Researcher: The target is a DUF4262 domain-containing protein from Catenulispora, or possibly one domain of it, and the binder is an 83-residue miniprotein.

Target sequence: MICDSESAASQTLTPAANEALADDDAPDDDDEDAVRALVPGWFGEAAAHVRRTGWTSIGIMPGTKTPGWAFSVGLWHSYRTPEVSLFGLLLPDMQQRVNRAGRLIRDNKPFGLDIEVDGILDAAPVVAKRVHPGWYATLFGFAIGFYRGAVPPFVQLVWPDSHGLFPWQPGCGLRCRTVQPQLWLPPELHSDGPWQNPR

Starting binder sequence: GYINQKFVKKTAKRVYKRLKKIYTDEEIAEIVANHVMKKSGISLKNIKKYKELKFQVLTLIEYIKRYGDDLDHINFERNPLLD

Modelled complex:
Amino acid sequence: MICDSESAASQTLTPAANEALADDDAPDDDDEDAVRALVPGWFGEAAAHVRRTGWTSIGIMPGTKTPGWAFSVGLWHSYRTPEVSLFGLLLPDMQQRVNRAGRLIRDNKPFGLDIEVDGILDAAPVVAKRVHPGWYATLFGFAIGFYRGAVPPFVQLVWPDSHGLFPWQPGCGLRCRTVQPQLWLPPELHSDGPWQNPR
Amino acid sequence: GYINQKFVKKTAKRVYKRLKKIYTDEEIAEIVANHVMKKSGISLKNIKKYKELKFQVLTLIEYIKRYGDDLDHINFERNPLLD
């Protein structure tokens, strides 16, 4: 059966639906800042936020088969520390965790690599792992654009499963291992799952 | 034909808030996805892009229901792995 005829039943819209769709230009709470018009295009909001706060967070929505992720932009600019990233949690939760990491760094409490770090998750540590540069263009393109090609270092904040096991530890839960890439390894070592052949 | 992620977020939020008492979440996601595809100059025959955009809108609706206004400050960009 032709998909269009059954899907097209939703094209008979109420007047309320037509009005909501026609109102594309309605102002919202985010549109007051005229200063954003003075900076280059799609980076203007990010640059303004970095000036006010020290960093901003960028979210990547999940797809039907790909997990989402979030990363900071601005920590390198403001504090000369690596940008941070998290993968595979709900996007608002990852934004909160990026912001917690940013606040630690702003408060002069940067964290080391390959050790457990408290204060980012509520009840568990993360481990910060260096991101292999082979991932930068694929996963952090907004940061590349923001820094005009002079890409800063990135770390991945890796979270453990419900038993406290990290993805490299035997017995770590399948979901924890699957929705988080191993960005400290080069991309060519990812042979299956959502992170294989990223480009 | 390019899909602006800020437009997706604004449209999903506006349409959901106004239509949630009339339509199911699934129906709202279809309405929003169709609208965004048309405004972006992308044919509705592009089934892959339509399905991914509908999924994105459903996900945004769930976030709005769970987190409310806290999502107003989330900046998100196009998922490069879906290209």

What is the site like?

Modeller: It includes a helix and acidic loop around target Ala20 and Asp24, a strand and loop from Thr56 to Gly63, and helical surfaces near Glu45 and Pro92. All structures and changes in binding described here are computed, not measured. Each step mutates the binder and is compared with the baseline, the best design so far.

Researcher: Do Arg18Trp and His35Tyr reduce binding to the target?

Modeller: Yes, the predicted reduction is large. Arg18, in helix 1, forms a salt bridge with target Asp23, while His35, in helix 2, hydrogen-bonds to target Asp24. The variant has no reliable placement. Bulky aromatics may suit this acidic patch poorly, though neither mutation is isolated.

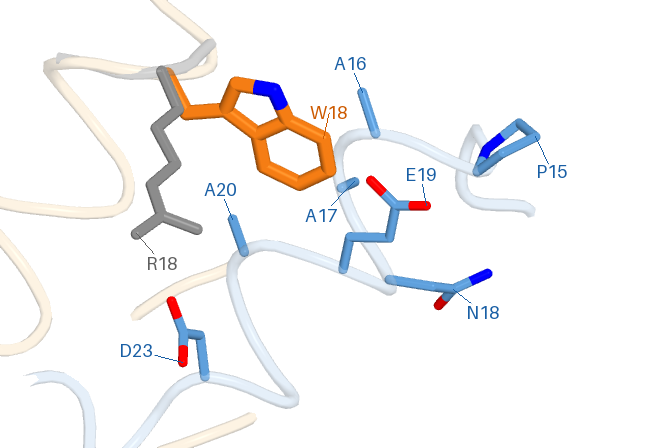
Arg18Trp, overlaid on the earlier pose near target Ala20 and Asp23, with the old side chain gray, the new one orange and target residues blue. These views use one predicted model apiece and draw its polar contacts as dashes; the text counts only contacts that most of the models share.

Researcher: Evaluate Pro80Ile: better binder, worse binder, or equivalent?

Modeller: A worse binder, as modelled. Pro80, in the binder's tail, rests against target Trp69, whereas isoleucine meets target Thr138 instead. Proline's rigid ring probably holds the tail against the tryptophan.

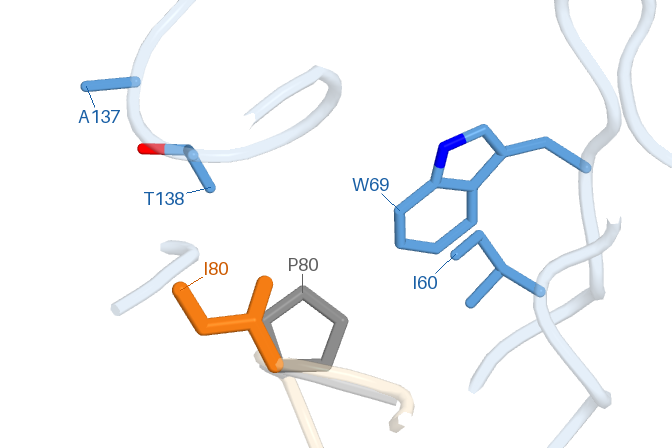
Pro80Ile near target Trp69 and Thr138.

Researcher: Does the Arg14Phe, Phe55Asn variant enhance binding?

Modeller: No, predicted binding falls sharply, and the pose becomes uncertain. Arg14, in helix 1, pairs with target Asp24 and hydrogen-bonds to nearby backbone. Phe55, in helix 3, covers target Pro62, Gly63 and Thr64. Losing either the charge or the aromatic surface could be responsible.

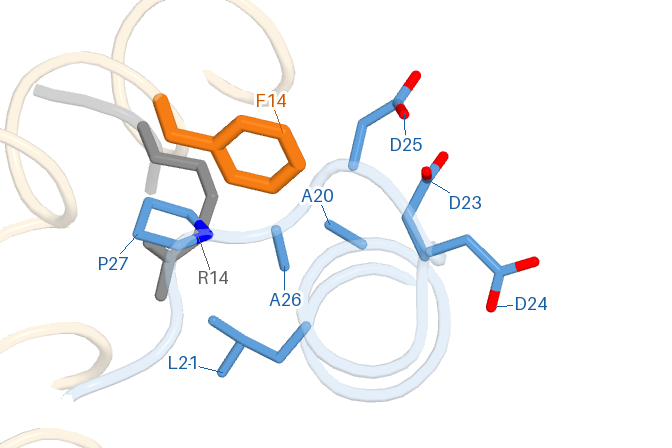
Arg14Phe near target Asp23 and Asp24.

Researcher: Do Tyr23Asn and Leu60Tyr reduce binding?

Modeller: No, computed binding holds, and the baseline stays. Tyr23, in the loop after helix 1, hydrogen-bonds to target Thr14, and Leu60, in helix 3, touches target Met61. Neither replacement keeps a lasting contact, which suggests those interactions are dispensable.

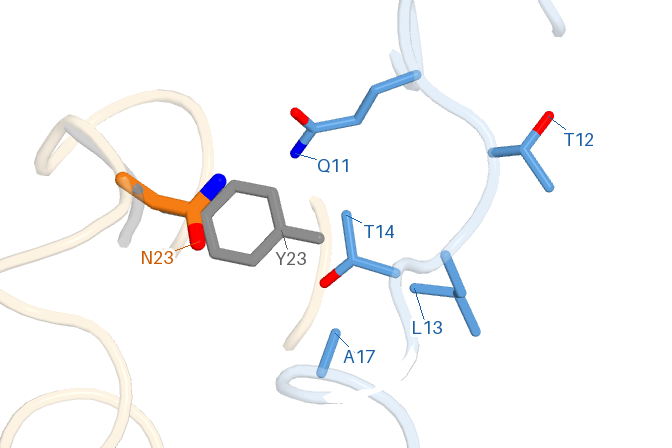
Tyr23Asn near target Leu13 and Thr14.

Researcher: Evaluate Phe55Leu: better, worse, or equivalent?

Modeller: Far worse in the prediction, with no dependable pose. Leucine is still hydrophobic, so that property alone seems insufficient. The target's Pro62 to Thr64 loop probably favors a broad, flat ring.

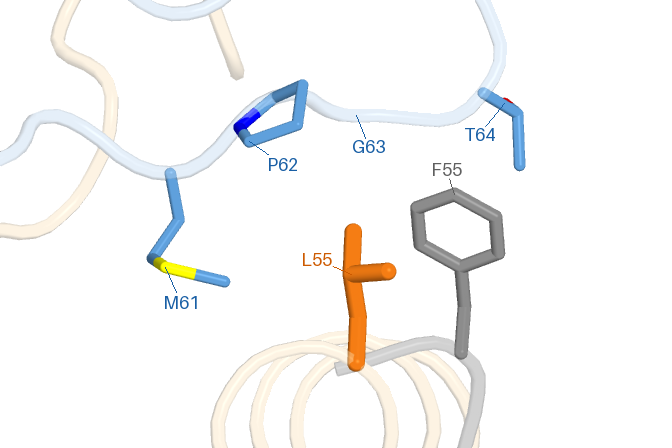
Phe55Leu beside target Pro62, Gly63 and Thr64.

Researcher: Does the Lys39Arg, Glu77Asp variant enhance binding?

Modeller: No, it is expected to reduce binding greatly. Lys39, in helix 2, pairs with target Asp24. Glu77, just past the binder's short strand, lies against target Ile58 and Phe142 and shares backbone hydrogen bonding with Gly59. Both charges are preserved, yet no clear pose emerges. Aspartate may hold its charge too near those nonpolar residues, but arginine could also be responsible.

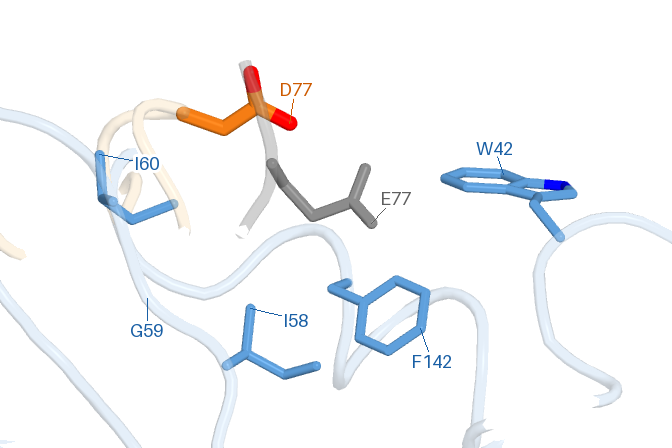
Glu77Asp, overlaid on the earlier pose near target Ile58, Gly59 and Phe142.

Researcher: Does Tyr23Arg reduce binding?

Modeller: No, it increases predicted binding and becomes the baseline. Arginine gives up the tyrosine's hydrogen bonds and only grazes target Thr14. Elsewhere, binder Val15 settles against target Ala20, and Arg18 gains hydrogen bonds to the backbone of target Glu19 and Ala20. The benefit may be indirect, through a better seating of helix 1.

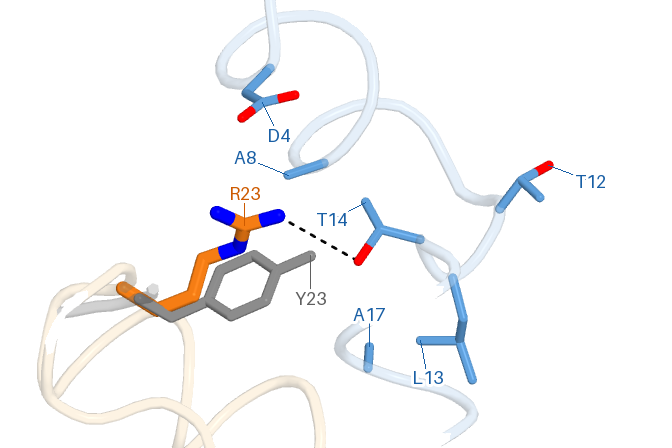
Tyr23Arg near target Thr14 and Ala17.

Researcher: Evaluate Phe55Asn with Leu82Ile: better, worse, or equivalent?

Modeller: Much worse by prediction, and the binder cannot be placed with confidence. Phe55 and the tail's Leu82 both lie against the target loop containing Gly63. Removing the ring is the likelier cause, given Phe55Leu, although Leu82Ile may contribute.

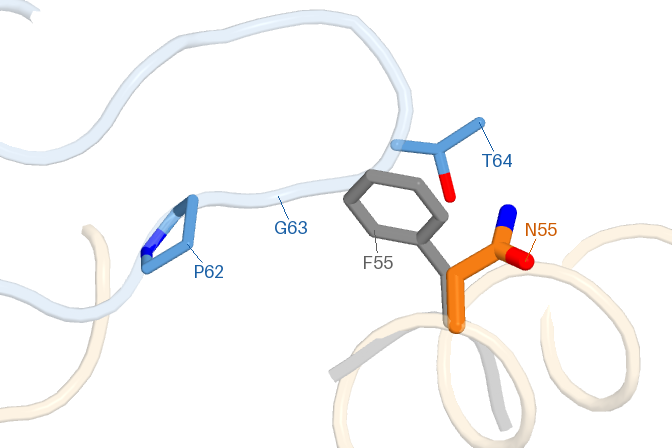
Phe55Asn beside target Pro62, Gly63 and Thr64.

Researcher: Does the Lys39Met, Glu77Leu variant enhance binding?

Modeller: No, modelled binding is about the same, so neither is kept. Lys39 touches target Pro27 in this baseline, and methionine touches Ala26 instead. Leu77 keeps the glutamate's contacts and adds target Trp42 and Ile60, while binder Lys6 loses its salt bridge to target Glu45. Gains and losses may cancel, but neither replaced charge appears essential.

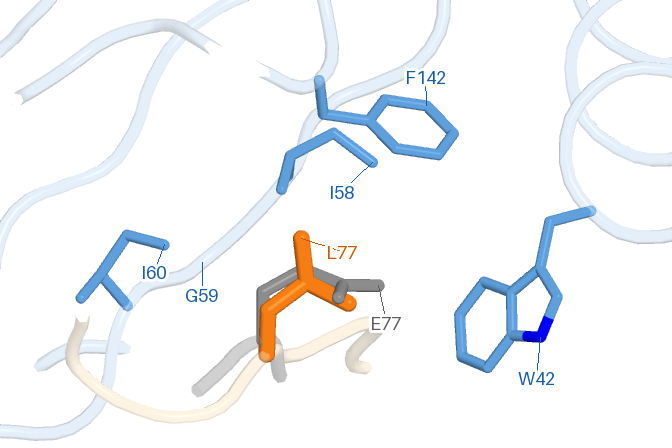
Glu77Leu among target Trp42, Ile58, Ile60 and Phe142.

Researcher: Do Phe55Thr and Asn75Gln reduce binding?

Modeller: Yes, the prediction is weaker binding. Threonine still meets target Pro62 and Gly63 but not Thr64, and binder Glu52 loses its hydrogen bonds to Thr64. On the binder's strand, Gln75 keeps backbone pairing with target Gly59 and adds contact with Ile58 and Phe142. The decline fits a need for the ring at 55, without isolating it.

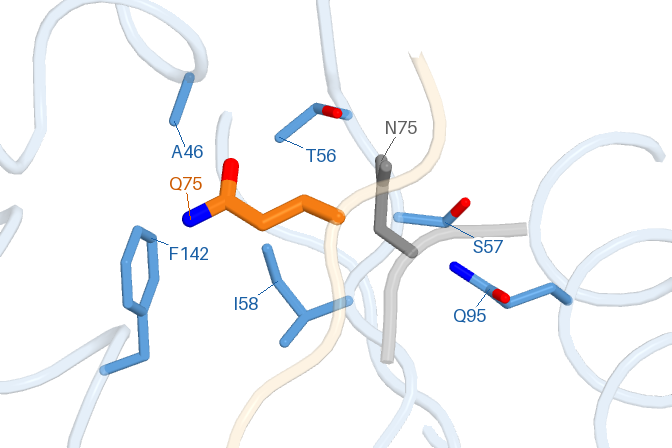
Asn75Gln near target Ile58 and Phe142.

Researcher: Evaluate Asn4Ala with Phe7Asn: better, worse, or equivalent?

Modeller: Worse, the prediction says. Asn4, in the opening loop, has no stable partner, and alanine only brushes target Asp30. Phe7, in helix 1, lies against target Asp24 and Pro27, whereas asparagine just skims Asp28 and Asp30. Lost aromatic packing is a plausible cause.

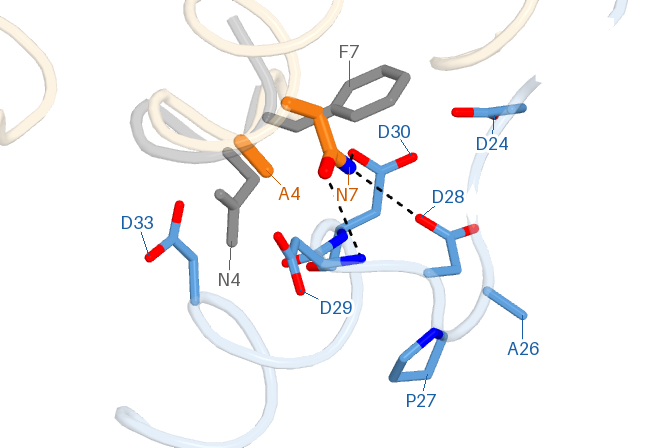
Phe7Asn and Asn4Ala near target Asp24, Pro27 and Asp30.

Researcher: Does the Tyr2Phe, Arg66Pro variant enhance binding?

Modeller: No, computed binding drops steeply, leaving no trustworthy pose. Tyr2, in the opening loop, has no persistent contact, while Arg66, in helix 3, leans on target Leu90. Proline lacks the backbone NH a helix uses, making it the stronger suspect.

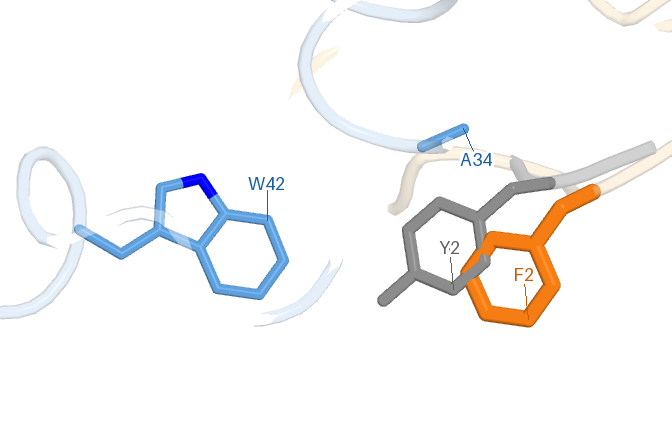
Tyr2Phe, overlaid on the earlier pose near target Ala34 and Trp42.

Researcher: Do Tyr63His and Glu77Ala reduce binding?

Modeller: No, predicted binding rises, and both join the baseline. Tyr63, in helix 3, contacts target Met61 and Leu90 to Pro92, whereas histidine lightly touches Pro92 and Gln96. Ala77 retains target Phe142 and backbone pairing with Gly59. The pose shifts, and the backbone of binder Gln5 and Lys6 now hydrogen-bonds to target Glu45. Smaller side chains may permit this reseating, though neither can take sole credit.

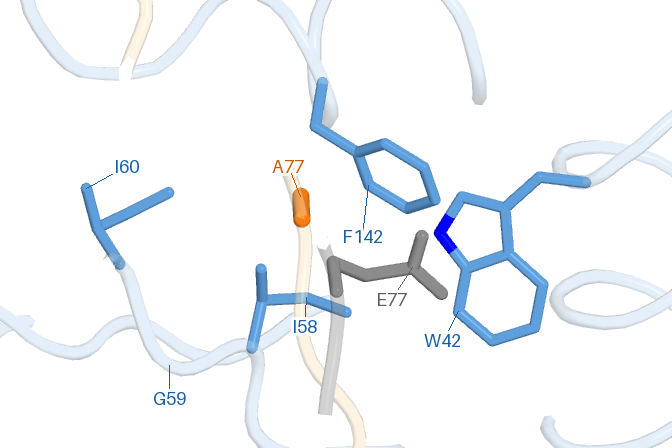
Glu77Ala near target Gly59 and Phe142.

Researcher: Evaluate Tyr67Leu with Asp83Phe: better, worse, or equivalent?

Modeller: A far worse binder is predicted, with its placement unresolved. Tyr67, in helix 3, hydrogen-bonds to target Asp93 and Arg97 and lies against Gln96. Leucine cannot make those side-chain bonds, which may explain the loss. The terminal Asp83 has no regular partner, but phenylalanine there could matter too.

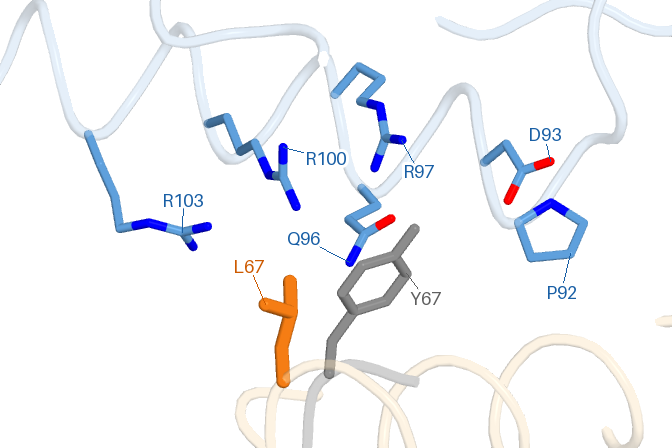
Tyr67Leu near target Asp93, Gln96 and Arg97.

Researcher: Does the Asn4Ser, Ile74Val variant enhance binding?

Modeller: Yes, it enhances modelled binding, and both carry forward. Asn4 touches target Pro27, whereas serine hydrogen-bonds to Glu45. On the strand, Ile74 rests on target Gln95, while the smaller valine makes only glancing contacts there and nearby. Binder Tyr2 gains packing against target Trp42 and Glu45, and Phe76 a backbone hydrogen bond to Trp42. Serine's hydroxyl suits the carboxylate, but valine may also help.

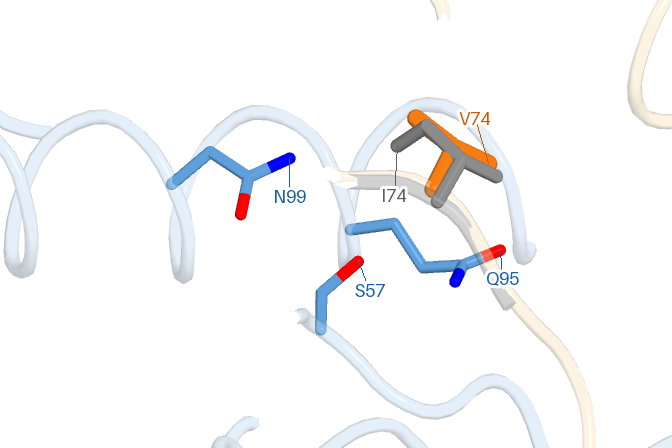
Ile74Val near target Ser57, Gln95 and Asn99.

Researcher: Do Gln5Tyr and Thr59Tyr reduce binding?

Modeller: Yes, by a large predicted margin. Gln5, in helix 1, engages target Trp42 and Glu45, but tyrosine holds neither, and binder Tyr2 also loses its hold there. In helix 3, Tyr59 keeps threonine's contacts with target Leu91 and Pro92 and adds Pro62. Either ring could be dislodging the binder's N-terminus.

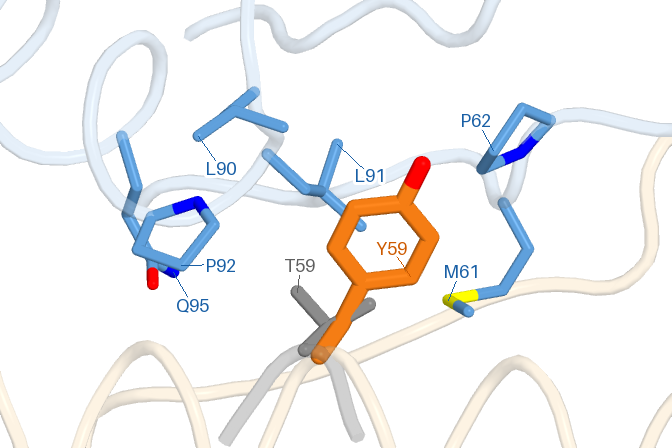
Thr59Tyr near target Pro62, Leu91 and Pro92.

Researcher: Which design is best overall?

Modeller: The one carrying Asn4Ser, Tyr23Arg, Tyr63His, Ile74Val and Glu77Ala. It is predicted to bind far better than the start, with a confidently modelled interface.

Final binder sequence: GYISQKFVKKTAKRVYKRLKKIRTDEEIAEIVANHVMKKSGISLKNIKKYKELKFQVLTLIEHIKRYGDDLDHVNFARNPLLD

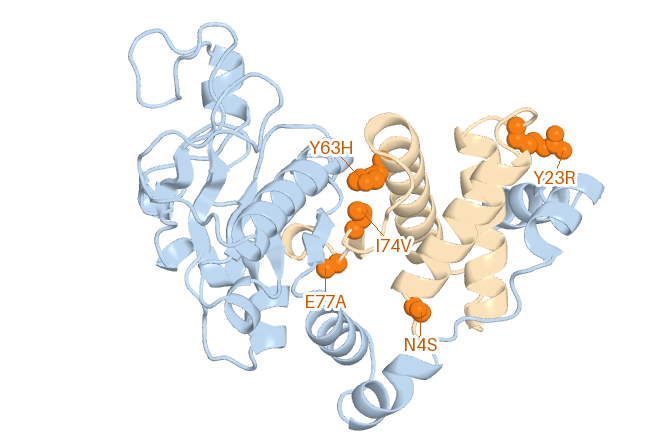
The final complex, with the target pale blue, the binder pale orange and side chains that differ from the start as orange spheres.

Researcher: What does this target want from a binder?

Modeller: The predictions favor arginines at binder positions 14 and 18 facing target Asp24 and Asp23, phenylalanine at 55 against target Pro62, and tyrosine at 67 bonding to target Asp93 and Arg97. Binder residues 73 to 77 pair backbones with the target strand at Ser57 and Gly59, and Pro80 sits on target Trp69. Binder Tyr2, Ser4 and Gln5 supply hydrogen bonds to target Glu45.

Arginine is favored at 23, and smaller side chains at 63, 74 and 77 accompany predicted gains. The predictions argue against replacing Phe55 or Pro80. With less certainty, since these come from paired mutations, they also disfavor aromatics at 5, 14, 18, 35 or 59, asparagine at 7, proline at 66, leucine at 67 and aspartate at 77.